The starting design is an 81-residue minibinder in which a loop links the first and second helices. It has no well-defined place on its target, a thiamine phosphate synthase/TenI domain-containing protein from Campylobacterota. Everything I say about structures and binding outcomes comes from computational prediction, with nothing measured.

The target sequence, which may be a single domain of the protein: MIAYAITDSFRDFQWIAQKANWIVYRDKTTPHYAHNAQRFVHESRNYPFDKVLLHGDYHLAYQLGAKGVHLTSSQIEQIPKAKALGLFVVASTHTQQEALQAQRLGVDTLTYSPIFDTPNKGKPIGLKALQELRDLIDTPIIALGGIVTEVQIEACILHGANGFASIRYFAPS

The starting binder: MELTKQEKKDKLFFLFLKEFLKLNKEKGKWPNFADVELSTPEGIKKIAEKVIELRKNDPEFVKKLKELAKKYIKEMKEVEK

Folding the sequences together gives this model.
């Protein structure tokens, strides 16, 4: 199962690595993303993550030797450019149309969100929509959005996800 | 602090799903579970019924799944009391 940590932290790698096998550096507010991303990629090498990703900036991910990039839903058309650099590509998707487009463009994995209630994200798409997407595509699906309990994780797997992503599930208590 | 009633039901449902997914590792034909109510005895029963219908030609599997579902349904109903 893919256990995908989304974080802006450099202090929690030991904690996160106990629970996650994938990790992405995501910080929409820092003016210093490139500098911090260099530190994130360097320091994460001390831990047994299978995938270390950067968010959005696939040129930076290539430059820094990250395994891959996690593209936003507005970047789905950029999947072929990121893959041409040899990066592993995750894309955020929120609709069947976006997921089908990402698959056609050769994405390695996609997130489908928000599955559960997530602040400031509008109405959740729900577990039914997750299973409907599983039936439509062959691309591995990471469930995302409001996943904070083990029962939610297993419910996503039951409904066809190949793994899950979360901020709060991997955050220290 | 002690777990709430809802937290106890969530834990029992998680444990059921974990054991169920170990029992049922097969891919391919998979029931639609969209109508399953999470963390309820009815949800457990519905998961078991859907899978038993697909696997009814495997009586050892059907027996194991029925026993698993009955165990967690009973325990969850005790929490609801």
């Amino acid at each position: 199962m893919i256990a995908y940590a989304i974080t802006d932290s450099f202090r929690d790698f030991q904690w996160i690595a106990q629970k996650a096998n994938w990790i992405v550096y995501r910080d929409k507010t820092t003016p210093h993303y490139a500098h911090n991303a260099q530190r994130f990629v360097h320091e994460s090498r001390n831990y047994p993550f299978d995938k270390v990703l950067l968010h959005g900036d696939y040129h930076l991910a290539y430059q820094l030797g990250a395994k891959g990039v996690h593209l936003t839903s507005s970047q789905i058309e950029q999947i072929p450019k990121a893959k041409a650099l040899g990066l592993f590509v995750v894309a955020s998707t929120h609709t069947q149309q976006e997921a089908l487009q990402a698959q056609r463009l050769g994405v390695d994995t996609l997130t489908y969100s928000p599955i559960f209630d997530t602040p400031n994200k509008g109405k959740p798409i729900g577990l039914k929509a997750l299973q409907e997407l599983r039936d439509l595509i062959d691309t591995p699906i990471i469930a995302l959005g409001g996943i904070v309990t083990e029962v939610q994780i297993e419910a996503c797997i039951l409904h066809g996800a190949n793994g899950f992503a979360s901020i709060r599930y991997f955050a220290p208590s | 602090m002690e777990l709430t009633k809802q937290e106890k039901k969530d834990k029992l449902f998680f444990l059921f799903l974990k054991e169920f997914l170990k029992l049922n590792k097969e891919k391919g034909k998979w029931p639609n579970f969209a109508d399953v109510e999470l963390s309820t005895p009815e949800g457990i029963k519905k998961i078991a019924e859907k899978v038993i219908e697909l696997r009814k030609n495997d009586p050892e599997f059907v027996k194991k799944l029925k026993e698993l579902a009955k165990k967690y349904i009973k325990e969850m109903k005790e929490v609801e009391k």

Each variant makes one replacement in the reference, meaning the best design so far, and is compared with it.

Owing to L17T, in the binder's first helix, the complex is predicted to weaken. Threonine is shorter and more polar than leucine and less comfortable in a helix. Neither version docks reliably, though, so I can't tie the loss to a particular contact.

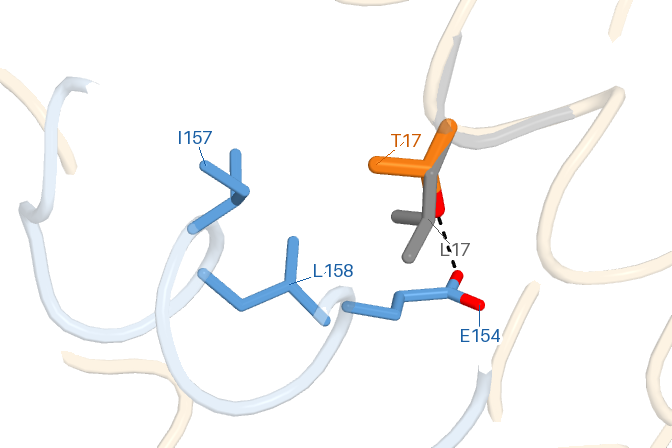
L17T near target Glu154, Ile157 and Leu158, with the old binder laid onto the new pose, the old side chain gray, the new one orange and target residues blue. Throughout, dashed lines are the polar contacts of just the one model drawn; the text follows the consensus of the predictions, so the two can differ.

The predicted effect of A34M, in the binder's loop, is neutral for binding. Where the alanine could not be placed, the long, flexible methionine rests against target His159. That contact brings no clear benefit, and the starting design remains the reference.

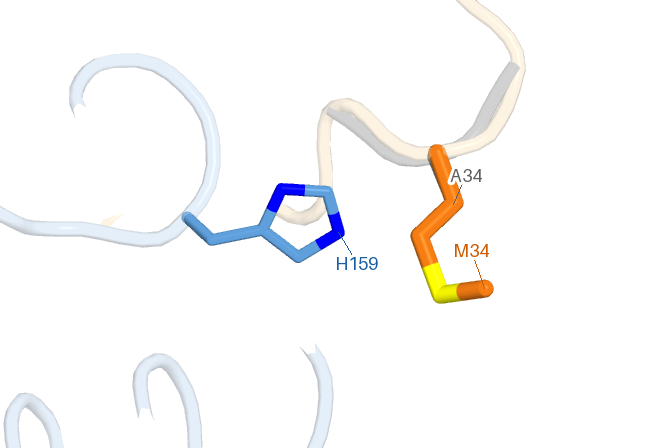
A34M beside target His159, with the old binder laid onto the new pose.

Against the reference, I47R is predicted to bind worse. It swaps a branched hydrophobic residue in the binder's second helix for a long, charged one. That could disturb packing within the binder or against the target, but both arrangements are too uncertain to tell.

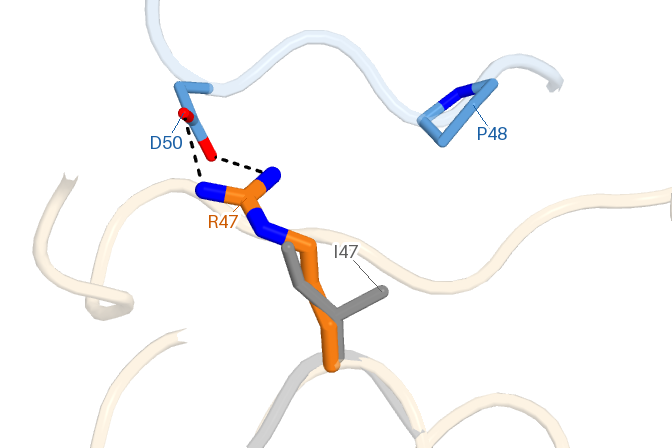
I47R with target Pro48 and Asp50, the old binder superimposed on the new pose.

The verdict on L17A in the binder is that predicted binding worsens. Alanine suits a helix well, so the missing bulk of leucine is a likelier cause than poor helix formation. There are no dependable contacts, before or after, to confirm this.

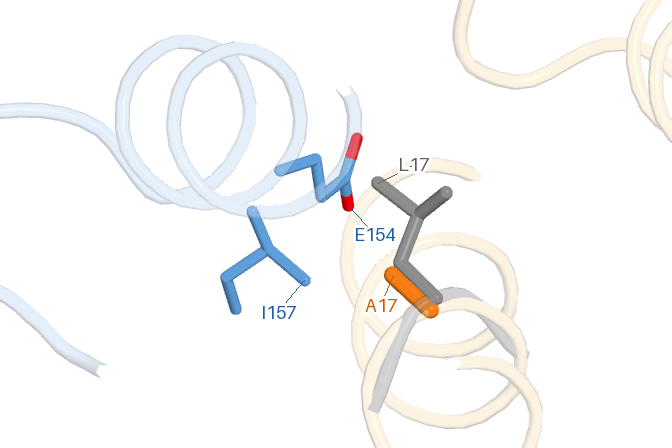
L17A near target Glu154 and Ile157, with the old binder laid onto the new pose.

With L17E, the modelled complex weakens, and the binder still has no settled position. Glutamate reaches further than alanine but ends in a charge. Taken together, the replacements at binder position 17 suggest that both leucine's shape and its hydrophobicity matter.

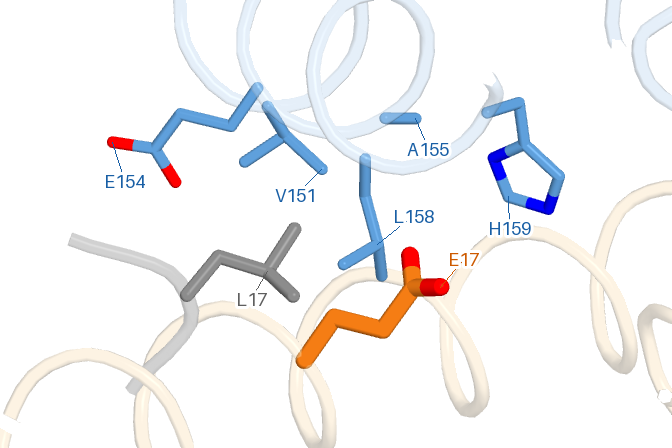
L17E among target Val151, Glu154, Ala155, Leu158 and His159.

F14R, also in the binder's first helix, has an unfavorable effect on predicted binding. The side chain stays large while trading an aromatic ring for a positive charge. Neither design can be placed with confidence, so contacts offer no explanation.

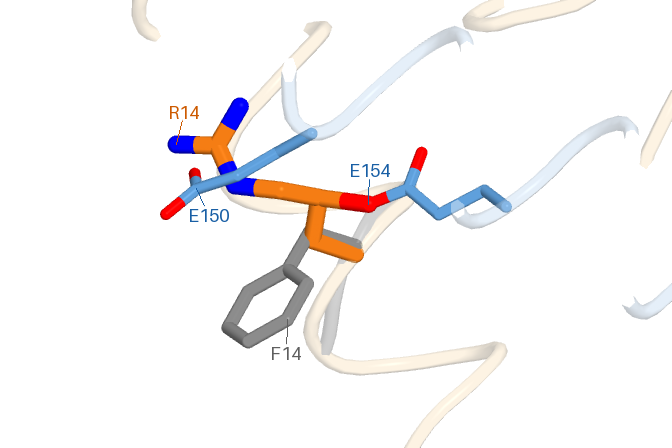
F14R near target Glu150 and Glu154, the old binder superimposed on the new pose.

Compared with the reference, A34L comes out about equivalent in predicted binding. The docking stays unresolved. As with methionine, extra hydrophobic bulk at this loop position seems to offer the starting design little, and the replacement is not kept.

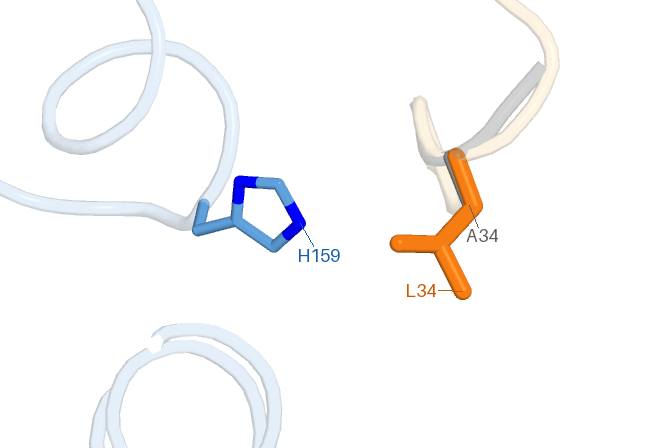
A34L beside target His159, with the old binder laid onto the new pose.

For L21K in the binder's first helix, the computed verdict is worse binding. Lysine tolerates a helix but replaces leucine's branched, nonpolar tip with a flexible, charged one. Lost hydrophobic packing is plausible, although no reliable interface is available to show it.

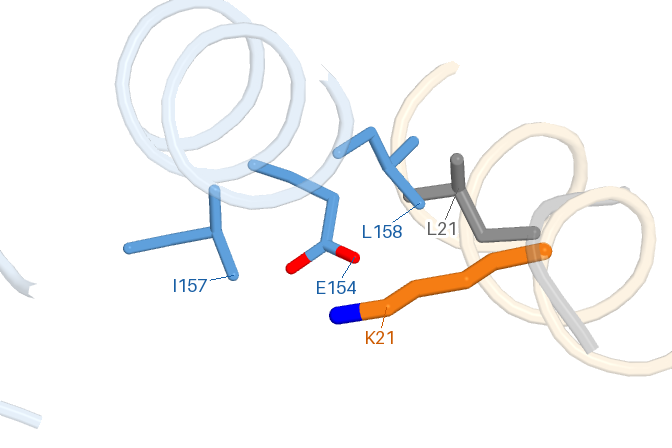
L21K with target Glu154, Ile157 and Leu158, the old binder superimposed on the new pose.

Owing to F14V, the predicted complex strengthens greatly. The previously unplaced binder now takes a definite position, with its Val14 against target Glu150 and Val151. My reading is that this helical surface has room for a compact hydrophobic group, which can meet Val151 and the nonpolar stem of Glu150, while phenylalanine and arginine are too large to let the first helix settle. This variant becomes the reference.

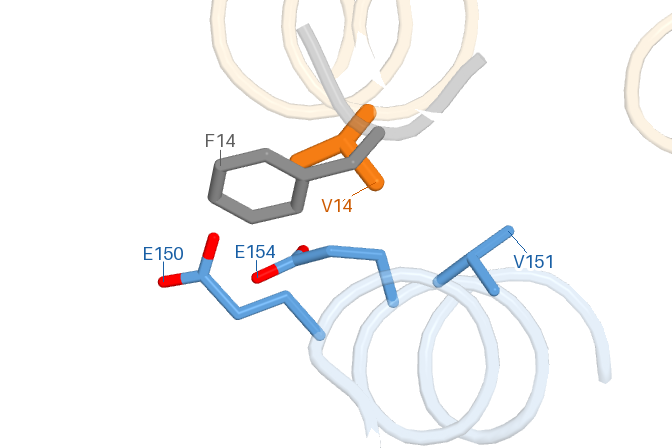
F14V with target Glu150, Val151 and Glu154.

The effect of N32R, in the binder's loop, is favorable for predicted binding. Asparagine only grazes target Gln131, whereas arginine lies against it and forms a salt bridge with target Asp135. The gain probably comes from combining reach with charge, since the long stem supplies packing and the positive tip meets a carboxylate. The reference now carries F14V and N32R.

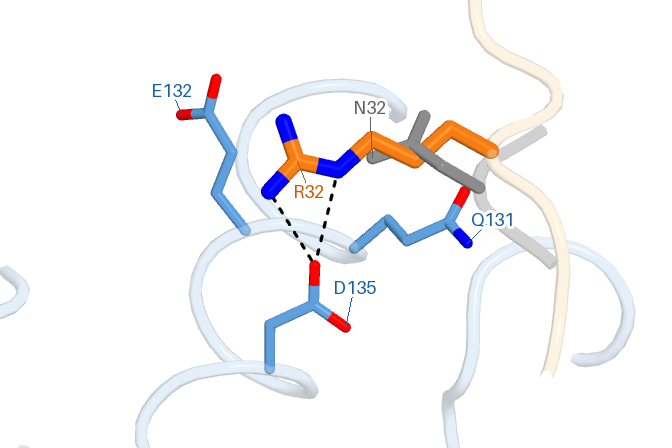
N32R with target Gln131, Glu132 and Asp135.

Against this new reference, L17F is predicted to bind far worse. Binder Leu17 sits against target Glu154 and Leu158, and with phenylalanine there the defined docking is lost. Hydrophobicity alone is apparently not enough, and the broad, rigid ring may not fit where leucine does. Given the earlier smaller and polar replacements, the position looks selective for shape as well as chemistry.

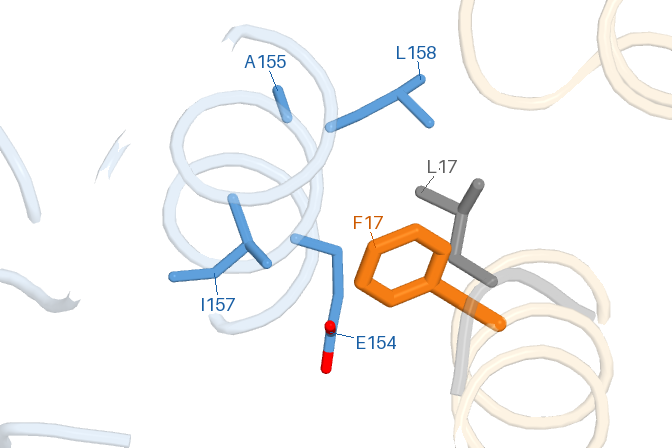
L17F among target Glu154, Ala155, Ile157 and Leu158.

The verdict on P31H in the binder's loop is that predicted binding worsens sharply. Pro31 makes a backbone hydrogen bond to target Gln131, while the histidine variant has no dependable placement. Histidine has the same backbone carbonyl to offer, so I suspect that proline's ring matters by holding the loop in a shape that presents it.

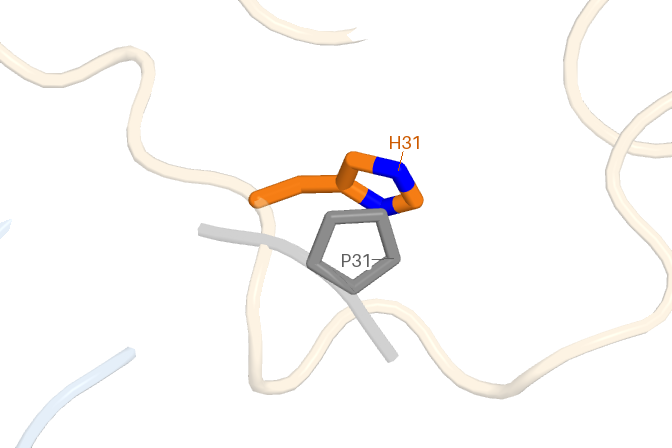
P31H, with no target residue near enough to be drawn.

With I47F, the modelled complex weakens greatly. Binder Ile47 contacts target Leu158 from the second helix, and phenylalanine does too, but the binder sits differently on the target. The larger ring may be accommodated only by shifting the rest of the interface. Keeping a contact partner does not guarantee keeping the fit.

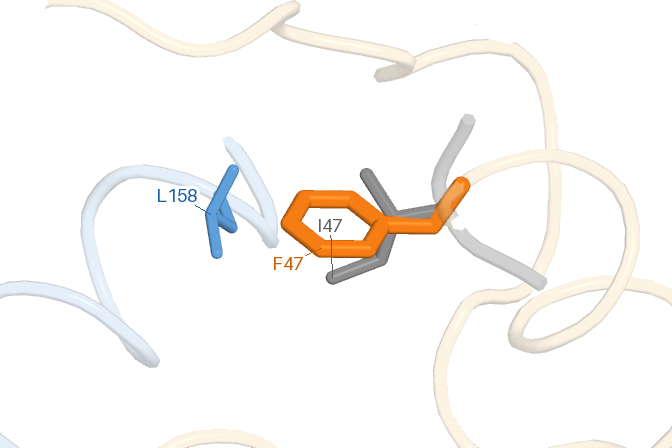
I47F beside target Leu158.

V14S has a strongly unfavorable effect on predicted binding. The binder gives up valine's packing against target Glu150 and Val151, and serine instead forms a hydrogen bond to target Glu154. That bond has to compete with water and probably cannot repay the lost nonpolar contact. Position 14 therefore seems to need hydrophobic character as well as modest size.

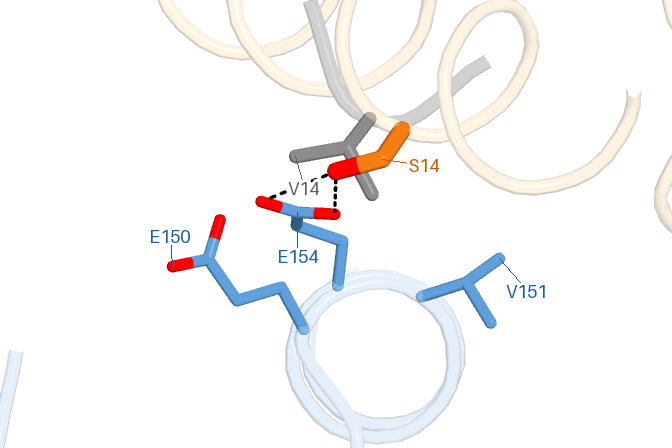
V14S with target Glu150, Val151 and Glu154.

Set against the reference, L38W is far worse in predicted binding. Leu38 reaches from the binder's loop to target Val151 and Ala155, a patch of small hydrophobic side chains. With tryptophan the binder no longer finds a clear position, plausibly because the double ring is too bulky for such a close approach.

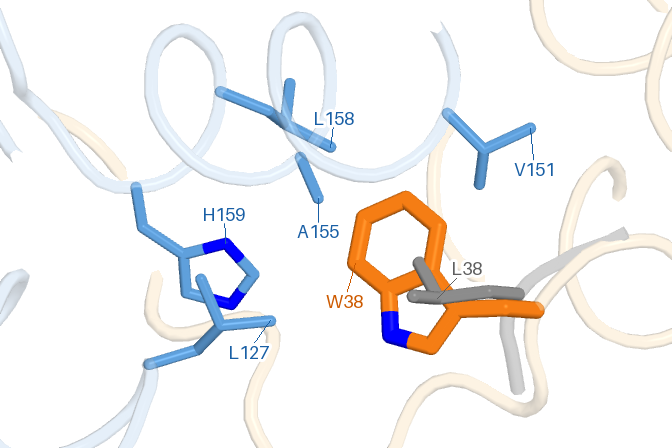
L38W among target Leu127, Val151, Ala155, Leu158 and His159.

For F33V in the binder's loop, the computed verdict is much worse binding. Phe33 does two jobs: its backbone hydrogen-bonds to target Gln131 and His159, and it nestles against target Leu158 and His159. With valine the whole arrangement becomes uncertain. The shorter side chain probably cannot span that surface, and losing the ring may also unsettle the backbone bonds. The same swap that helps at binder position 14 is costly in these surroundings.

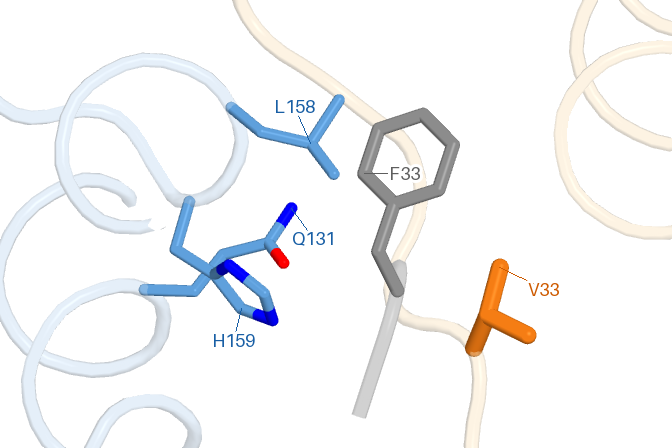
F33V with target Gln131, Leu158 and His159, the variant laid onto the earlier design's pose.

Owing to L21Q, the complex is expected to weaken. Binder Leu21 packs against target Ile157, whereas glutamine only brushes Ile157 and Leu158. A polar amide is a poor partner for these aliphatic side chains, which may also account for the earlier result with lysine. The reference keeps its leucine.

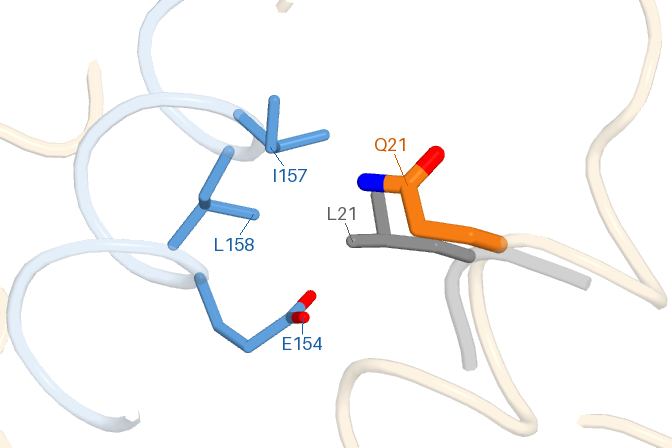
L21Q near target Glu154, Ile157 and Leu158.

The predicted effect of A34D is strongly favorable for binding. Both alanine and aspartate rest against target Lys128, and nearby, binder Arg32 gains packing against target Glu132. A negative charge beside the lysine may help, although no salt bridge is identified, and the loop may also seat more closely. The contacts only partly explain so large a gain. A role for charge would fit the neutral results with methionine and leucine, but those were made in the starting design, so the comparison is loose. The replacement is kept.

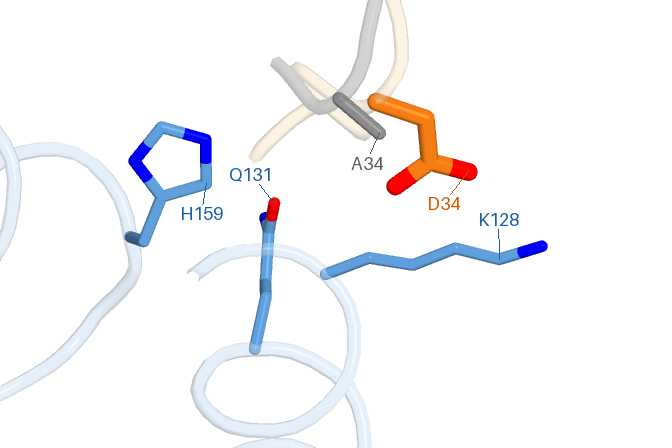
A34D with target Lys128, Gln131 and His159.

The best design overall carries F14V, N32R and A34D. It is predicted to bind far better than the start, and its interface is modelled with confidence.

Its sequence: MELTKQEKKDKLFVLFLKEFLKLNKEKGKWPRFDDVELSTPEGIKKIAEKVIELRKNDPEFVKKLKELAKKYIKEMKEVEK

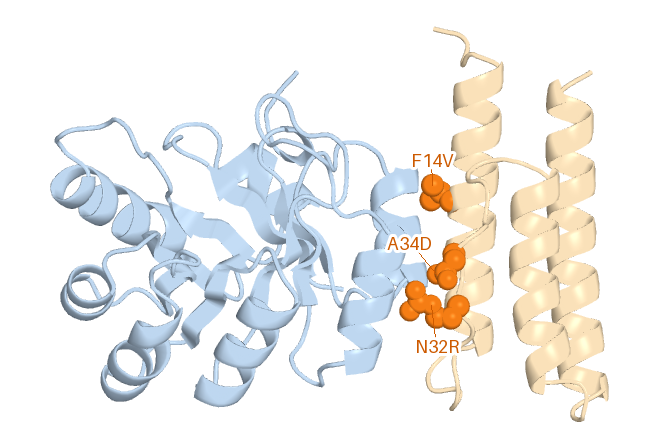
The whole final complex, with the target pale blue, the binder pale orange and the side chains that differ from the start as orange spheres.

What the predictions favor against this target is closely fitted hydrophobic packing along its helical stretch from Glu150 to His159. On the binder's first helix, that means a compact valine at 14 against target Glu150 and Val151, leucine at 17 against Glu154 and Leu158, and leucine at 21 against Ile157. The binder's loop adds an aromatic ring at 33 and a leucine at 38, and its second helix adds isoleucine at 47. Binder Asp10, Phe13, Lys18, Phe20 and Trp30 also meet this stretch, Lys18 through a salt bridge with target Glu150, but their importance is untested.

Along the target's more polar stretch from Lys128 to Asp135, the predictions favor a loop with complementary charges: binder Arg32 reaching target Asp135, and binder Asp34 beside target Lys128. They also favor keeping binder Pro31 and Phe33, whose backbones hydrogen-bond to target Gln131.

The replacements to avoid, by the same predictions, are polar or charged residues at binder positions 14, 17, 21 and 47, bulky aromatics at 14, 17, 38 and 47, and smaller side chains at 17 and 33.